Mutating an antibody Fv against sheep interleukin-8

The target is interleukin-8 from Ovis aries, its residues written without a prefix: AVLSRMSTELRCQCIKTHSTPFHPKFIKELRVIESGPHCENSEIIVKLTNGKEVCLDPKEKWVQKVVQAFLKRAEKQDP

The starting Fv, with heavy (H:) and light (L:) chains each numbered sequentially: VH: QVQLVQSGAEVKKPGASVKVSCKASGYNATRRIHHWVRQAPGQGLEWMGYIFMRVSYTKYNEKFRGKATMTSDTSASTAYMELSSLRSDDTAVYYCARRAKEGDGLAYWGQGTTVTVSS VL: DIVMTQSPSTLSASVGDRVTITCKASQDISDNLAWYQQKPGKAPKLLISDATSLQSGVPSRFSGSGSGTEFTLTISSLQPDDFATYFCQQDEDEPLTFGQGTKLEIK

Predicted complex (target, then binder):
Amino acid sequence: AVLSRMSTELRCQCIKTHSTPFHPKFIKELRVIESGPHCENSEIIVKLTNGKEVCLDPKEKWVQKVVQAFLKRAEKQDP
Amino acid sequence: QVQLVQSGAEVKKPGASVKVSCKASGYNATRRIHHWVRQAPGQGLEWMGYIFMRVSYTKYNEKFRGKATMTSDTSASTAYMELSSLRSDDTAVYYCARRAKEGDGLAYWGQGTTVTVSS
Amino acid sequence: DIVMTQSPSTLSASVGDRVTITCKASQDISDNLAWYQQKPGKAPKLLISDATSLQSGVPSRFSGSGSGTEFTLTISSLQPDDFATYFCQQDEDEPLTFGQGTKLEIK
Repeated sequence: AVLSRMSTELRCQCIKTHSTPFHPKFIKELRVIESGPHCENSEIIVKLTNGKEVCLDPKEKWVQKVVQAFLKRAEKQDP
Repeated sequence: QVQLVQSGAEVKKPGASVKVSCKASGYNATRRIHHWVRQAPGQGLEWMGYIFMRVSYTKYNEKFRGKATMTSDTSASTAYMELSSLRSDDTAVYYCARRAKEGDGLAYWGQGTTVTVSS
Repeated sequence: DIVMTQSPSTLSASVGDRVTITCKASQDISDNLAWYQQKPGKAPKLLISDATSLQSGVPSRFSGSGSGTEFTLTISSLQPDDFATYFCQQDEDEPLTFGQGTKLEIK
């Protein structure tokens, strides 16, 4: 329990990434944590419509497509 | 009414850095993707990446990863691109651009910022 | 990366001519193609989106056609204002990529 304070401040927030492709319609929110002292890699964290948060690997092609689709949808919803 | 206004021309020496700004007006900049495109003298167009201010999402063309850093100031409706460790082959016009409300393609462009790197 | 190849690189033509510029994609991009016009010292101007959709304010002498891997920009009757460089750009996959450009010159 307490070990995570030191780990989360100095380590990547994503321990493992979700590997099964899913439709971008299930993404409610998306945030990016840029690489830095805590983690040498950029991290993509999505909040799904069911309330769960999952990490996506930015290097996976399907992830890039899903993020692209989500961003295009989000942009078009702004009149 | 949609307008993208970029910062002025810069002359830099090799090894320096430069930060180009792109101020948006006439729309809610936080909900639009802002692209960066460069054009070296006498050359074609190269897509560098984009930023979506609302979630601070950036995507870089891998060619420019480590060279370019894209950021934004949401309260100022401004996107930024910083180029580091400048070399003479970074000499180019740098544009910010945005898609239309409908359809694909980059419909709105800033006037461009000329960055000249010379010793 | 999807490579966009334009032909010809330079085209000489006279006012009133019908001109055609071709853009080929290295893989299927469906209709995710845009055409731009650029004059010296100016930012590119979007002419056509989604391969065939003419942007508002663009003269009807401009038209686009094609899908998949081969696309064409046509100017049906060339006007003096049309001498410029033209670029295609795919929006199917990241990184977004442009053709190398076609310079349309007065004969």

Every structure and effect on binding described here is a computed prediction, not a measurement.

Trial 1. What comes of serine in place of H:Arg31, which forms a salt bridge with Asp78, and glycine in place of H:Ala100, which has no stable contact?

Result: Predicted affinity is higher, and both mutations enter the parent sequence, the basis for further trials. H:Ser31 hydrogen-bonds to Asp78, while H:Gly100 finds no partner. Their contributions cannot be separated.

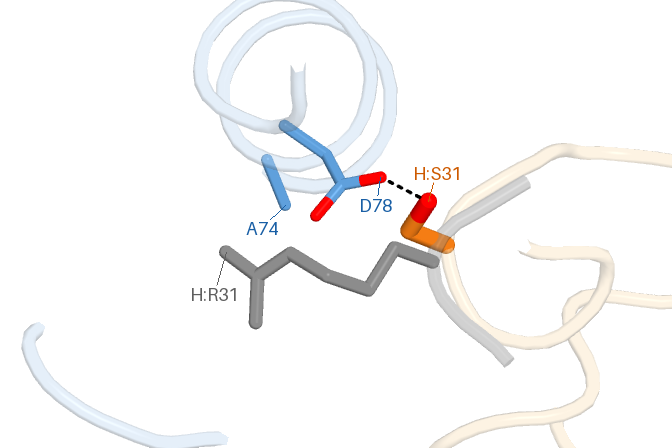
Serine (orange) in place of H:Arg31 (gray), with target residues Ala74 and Asp78 (blue). In every panel, a dashed line is a polar contact in that particular model; the text follows the consensus of the predictions, so the two can differ.

Trial 2. What about phenylalanine in place of L:Glu92, whose backbone hydrogen-bonds to Lys65?

Result: The mutation is predicted to be harmless but is not kept. The bond persists, probably because it needs no particular side chain.

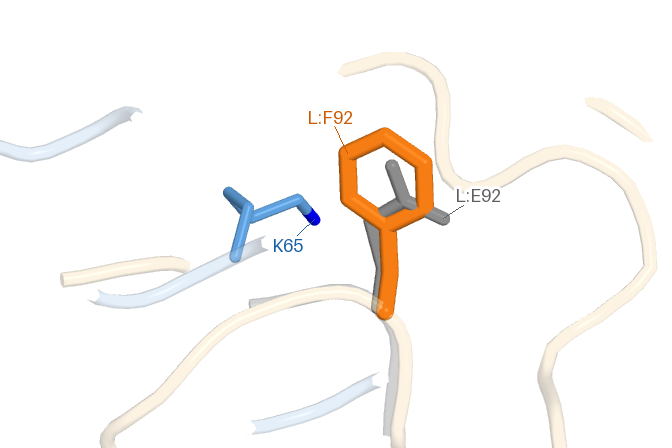
Phenylalanine in place of L:Glu92, with Lys65.

Trial 3. H:Ile33 rests against Leu71 and Glu75, and H:Arg99 lies near Lys72. What happens with phenylalanine and serine, respectively, in their places?

Result: The pair scores slightly above the parent sequence and is kept. H:Phe33 covers Leu71 and Lys72, retaining a backbone bond to Glu75, which H:Ser99 grazes. Ring packing and relief of charge repulsion may just outweigh lost light-chain bonds to Lys61 and Lys65.

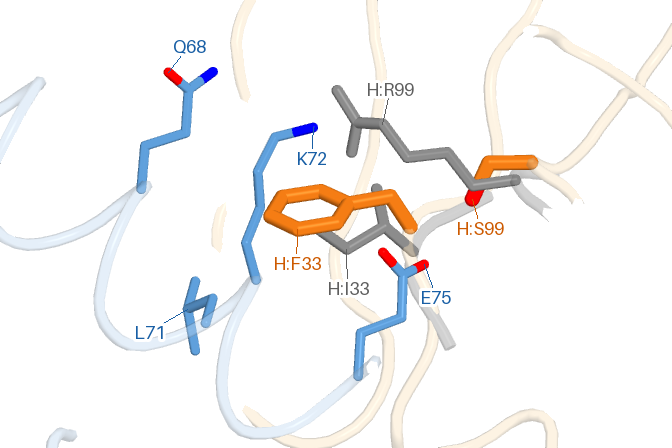
Phenylalanine in place of H:Ile33 and serine in place of H:Arg99, with Gln68, Leu71, Lys72 and Glu75.

Trial 4. How does tyrosine fare in place of H:Phe52, which lies against Leu71?

Result: Predicted affinity is lower. The ring still meets Leu71, so the added hydroxyl may be poorly suited to this nonpolar spot.

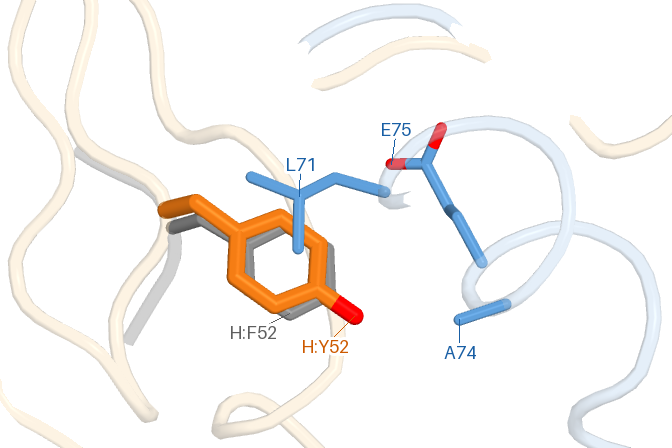
Tyrosine in place of H:Phe52, with Leu71, Ala74 and Glu75.

Trial 5. And isoleucine in place of H:Phe52, at the same Leu71 contact?

Result: The modelled interface deteriorates sharply, and the antibody cannot be placed reliably. A branched side chain may be no substitute for a flat ring here.

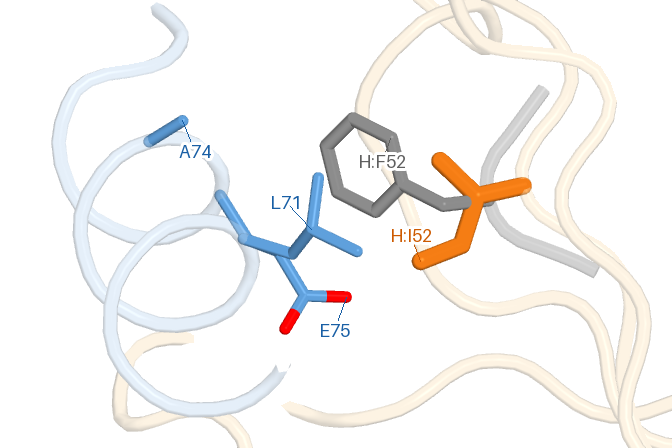
Isoleucine in place of H:Phe52, with Leu71, Ala74 and Glu75.

Trial 6. What about histidine in place of both H:Tyr50, which hydrogen-bonds to Gln68, and H:Phe52, beside Leu71?

Result: The design scores level with the parent sequence, which stands. Each histidine preserves its predecessor's contact, suggesting that a compact aromatic ring can do either job.

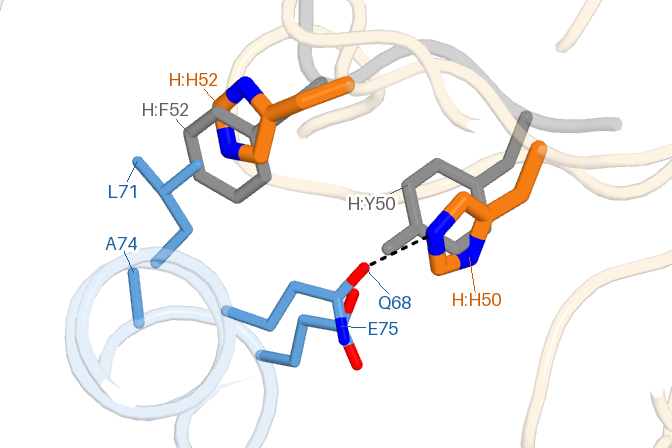
Histidines in place of H:Tyr50 and H:Phe52, with Gln68, Leu71, Ala74 and Glu75.

Trial 7. What follows from asparagine in place of H:Ser56, which brushes Val32 and Glu34, and lysine in place of L:Asn32, which lacks a stable contact?

Result: The pair is computed to be favorable and is carried forward. H:Asn56 hydrogen-bonds to Glu34, while L:Lys32 stays unengaged. The amide's longer reach is the likelier cause, though it is not tested alone.

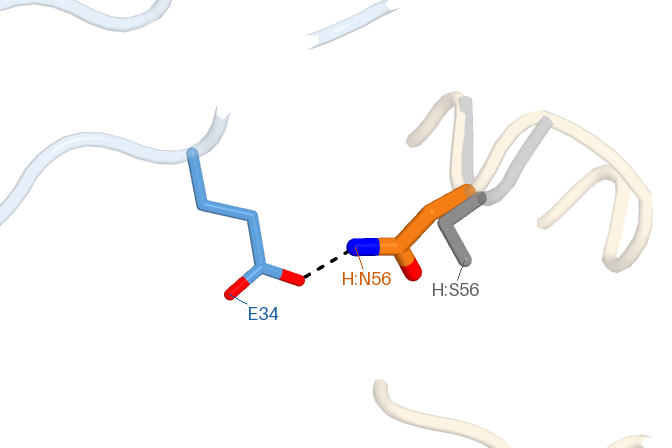
Asparagine in place of H:Ser56, with Glu34.

Trial 8. What about tyrosine in place of H:Phe52, on Leu71, with phenylalanine in place of H:Val55, on Leu30 and Leu71?

Result: This scores below the parent sequence. H:Phe55 additionally reaches Phe70, but H:Tyr57 leaves Val32, and hydrogen bonds to Asp78 and Gln64 disappear. The tyrosine is unfavorable alone, so H:Phe55 need not be responsible.

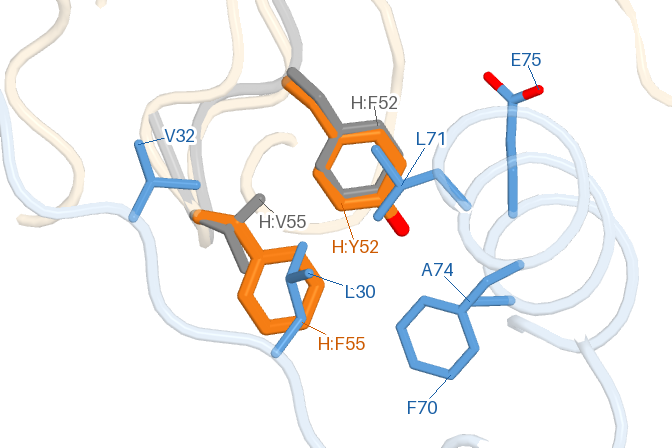
Tyrosine in place of H:Phe52 and phenylalanine in place of H:Val55, with Leu30, Val32, Phe70 and Leu71.

Trial 9. What comes of lysine in place of H:Ser31, bonded to Asp78, and tryptophan in place of L:Asp93, which grazes Lys61?

Result: Together they are predicted to be harmful. H:Lys31 touches Asp78 without a hydrogen bond, H:Asn28 loses its bond there too, and L:Trp93 has no lasting contact. The cost could lie in those bonds or in removing negative charge near Lys61.

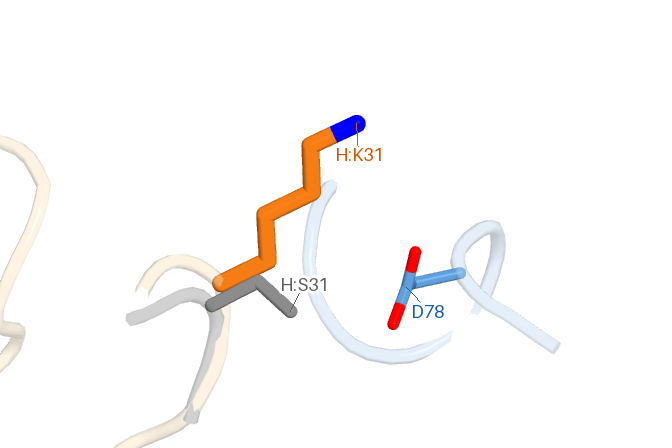
Lysine in place of H:Ser31, with Asp78.

Trial 10. H:Ser31 hydrogen-bonds to Asp78, and H:Lys59 to Gln64. What if tyrosine and histidine, respectively, take their places?

Result: Predicted affinity is about the same, and neither is kept. H:Tyr31 leans on Asp78 and H:His59 only skims Gln64, so the old bonds appear dispensable.

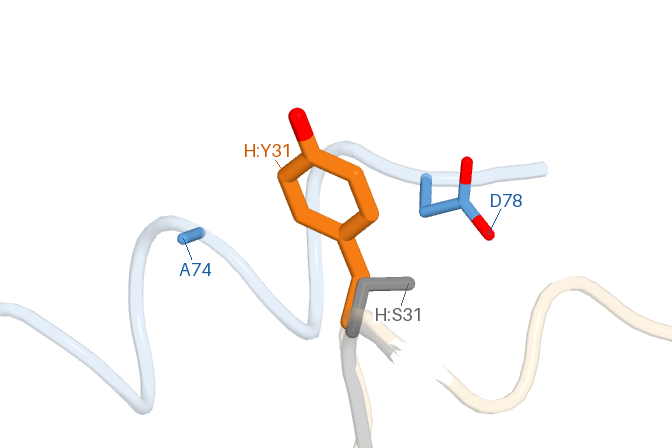
Tyrosine in place of H:Ser31, with Ala74 and Asp78.

Trial 11. What about tryptophan in place of H:Phe52, against Leu71, and arginine in place of H:Ser99, which brushes Glu75?

Result: The design scores far below the parent sequence, with no dependable bound arrangement. Tryptophan may be too bulky, and arginine may restore repulsion with Lys72.

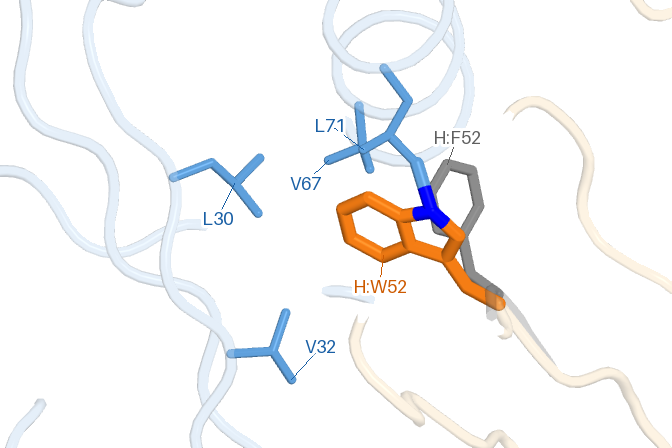
Tryptophan in place of H:Phe52, the parent overlaid on the new pose, with Leu30, Val32, Val67 and Leu71.

Trial 12. What happens with arginine in place of H:Ser31, bonded to Asp78, and serine in place of L:Asp93, near Lys61?

Result: The modelled interface deteriorates. H:Arg31 only skims Asp78 and nearby residues, L:Ser93 finds no partner, and H:Asn28 and H:Arg32 lose hydrogen bonds. As in trial 9, either position could be responsible.

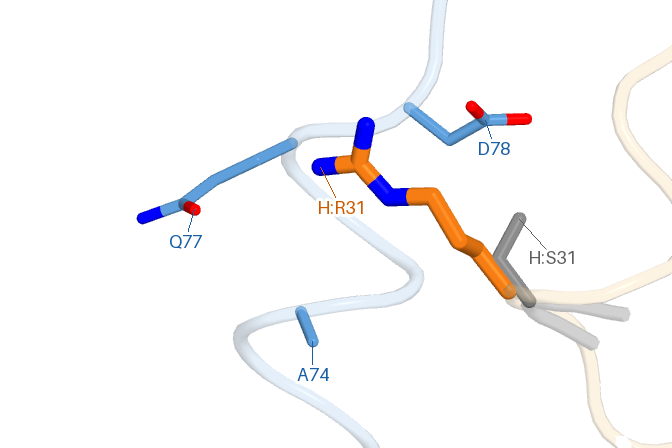
Arginine in place of H:Ser31, with Ala74, Gln77 and Asp78.

Trial 13. What if arginine in place of H:Ser31, at Asp78, comes instead with lysine in place of H:Arg54, which grazes Ala74?

Result: The pair is computed to be neutral and is set aside. H:Arg31 forms a salt bridge with Asp78, and H:Lys54 has no regular contact. Since arginine is tolerated here, losing L:Asp93 becomes the likelier explanation for trials 9 and 12.

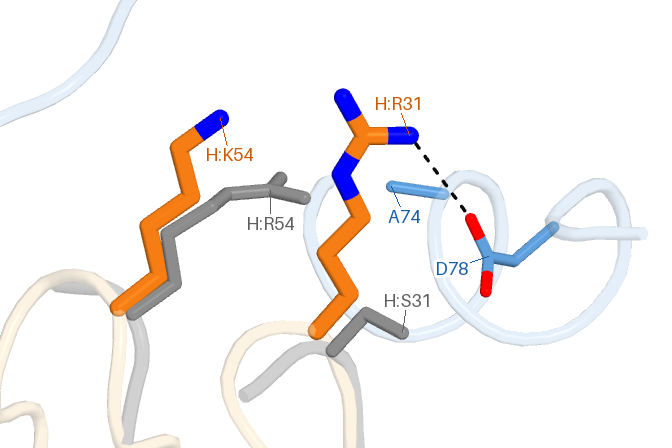
Arginine in place of H:Ser31 and lysine in place of H:Arg54, with Ala74 and Asp78.

Trial 14. How does histidine fare in place of both H:Asn28, bonded to Asp78, and H:Ser99, lightly touching Glu75?

Result: Predicted affinity is lower. H:His28 keeps the bond, but H:His99 has no stable contact, and hydrogen bonds to Glu34 and the Glu75 backbone vanish elsewhere. The larger rings may shift the loops.

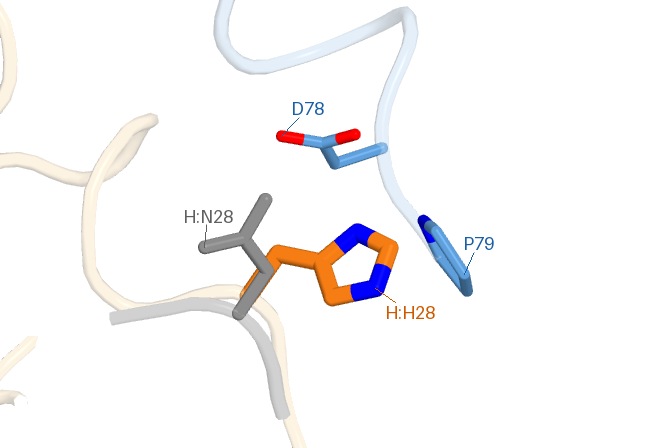
Histidine in place of H:Asn28, with Asp78 and Pro79.

Trial 15. What about tryptophan in place of H:Asn56, hydrogen-bonded to Glu34, and isoleucine in place of L:Glu94, hydrogen-bonded to Gln68?

Result: The combination is computed to be unfavorable. H:Trp56 lies against Glu34 and L:Ile94 scarcely reaches Gln68. Both bonds are gone, and hydrophobic contact probably compensates these polar partners poorly.

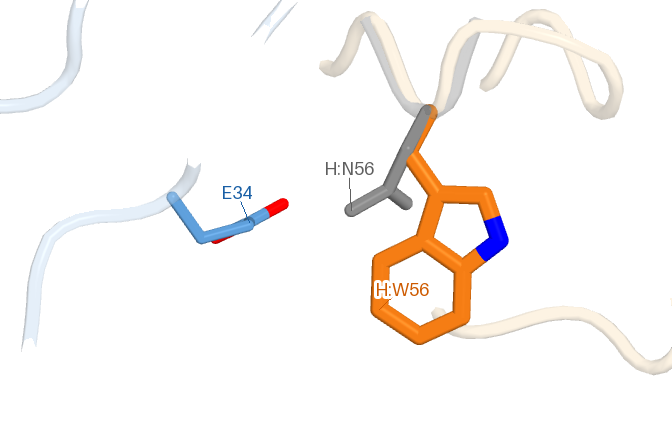
Tryptophan in place of H:Asn56, with Glu34.

Trial 16. What comes of glutamine in place of H:Lys59, which touches and hydrogen-bonds to Gln64?

Result: The modelled interface improves slightly, and the mutation joins the parent sequence. H:Gln59 touches Gln64 without the bond, while the L:Glu92 backbone regains Lys65. These contacts do not clearly explain the gain.

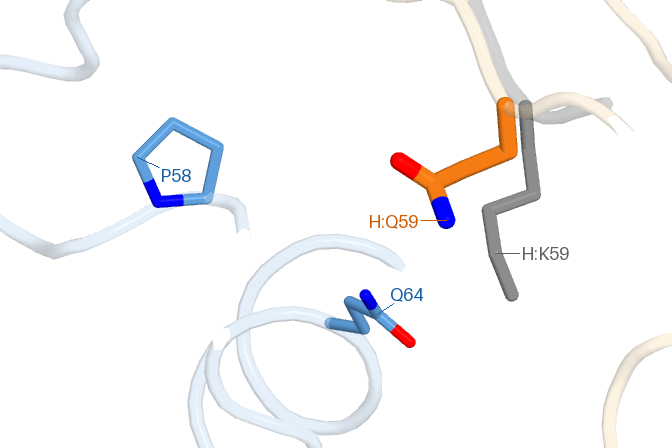
Glutamine in place of H:Lys59, with Pro58 and Gln64.

Trial 17. What about aspartate in place of H:Ala107 and tyrosine in place of L:Asp91, where neither old residue consistently meets the target?

Result: Predicted affinity hardly moves, and the parent sequence stands. Neither new residue engages the target, which may be why.

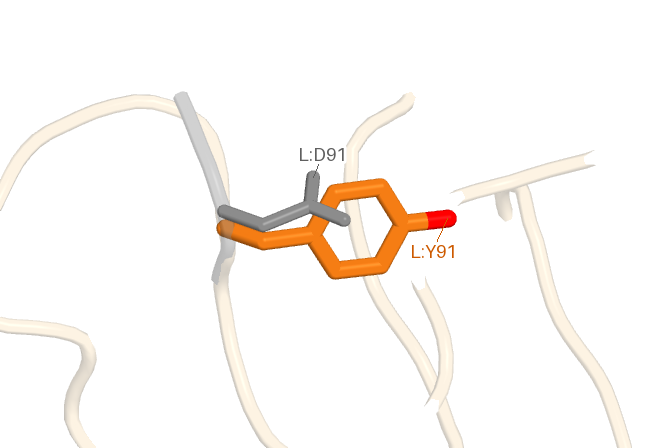
Tyrosine in place of L:Asp91, with no target residue near enough to show.

Trial 18. And tyrosine in place of L:Asp91 with isoleucine in place of H:Thr58, which also lacks a stable contact?

Result: The pair is predicted to be harmless and is not adopted. Both side chains remain unengaged, and contacts gained and lost elsewhere seem to balance.

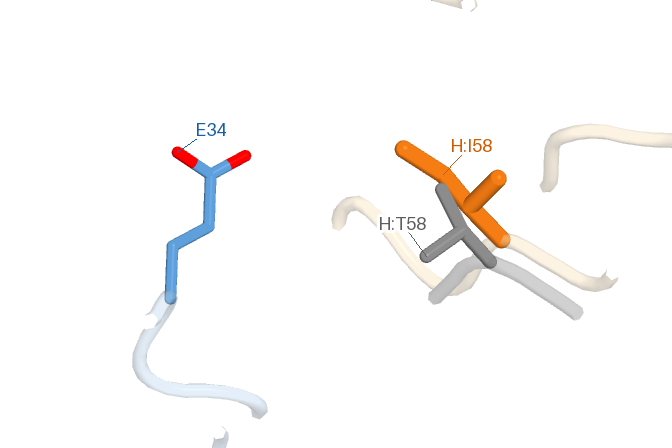
Isoleucine in place of H:Thr58, with Glu34.

The best design comes from trial 16 and carries H:Ser31, H:Phe33, H:Asn56, H:Gln59, H:Ser99, H:Gly100 and L:Lys32. It scores far above the start, with moderate confidence in its modelled interface.

Its sequence is: VH: QVQLVQSGAEVKKPGASVKVSCKASGYNATSRFHHWVRQAPGQGLEWMGYIFMRVNYTQYNEKFRGKATMTSDTSASTAYMELSSLRSDDTAVYYCARSGKEGDGLAYWGQGTTVTVSS VL: DIVMTQSPSTLSASVGDRVTITCKASQDISDKLAWYQQKPGKAPKLLISDATSLQSGVPSRFSGSGSGTEFTLTISSLQPDDFATYFCQQDEDEPLTFGQGTKLEIK

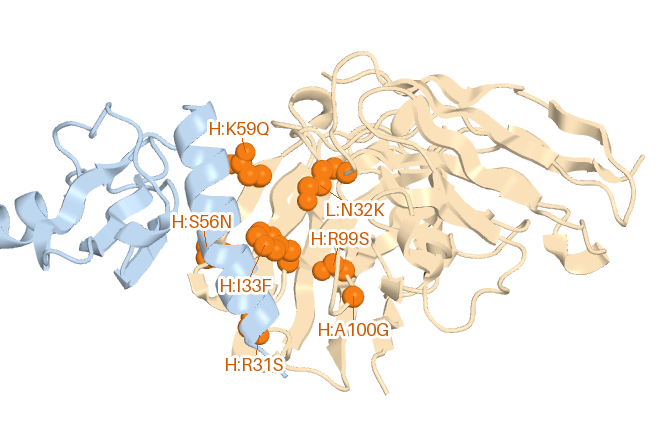
The final complex, with the target pale blue, the binder pale orange and the mutated side chains as orange spheres.

The predictions favor a hydrophobic center around the helix residue Leu71, built from H:Phe33, H:Phe52, H:Val55 and H:Tyr57 and extending to strand residues Leu30 and Val32. H:Phe52 appears especially sensitive: histidine is tolerated alongside H:His50, but tyrosine, isoleucine and possibly tryptophan are best avoided.

Around that center, they favor matched polar partners: H:Asn56 for Glu34, H:Gln59 for Gln64, L:Glu94 for Gln68, H:Arg32 and the more replaceable H:Ser31 for Asp78, L:Asp93 for Lys61 and Lys65, and H:Asp104 for Lys72. Paired mutations suggest, less firmly, keeping H:Ser99 small and uncharged, preserving the acid at L:Asp93, and avoiding hydrophobic replacements for H:Asn56 and L:Glu94.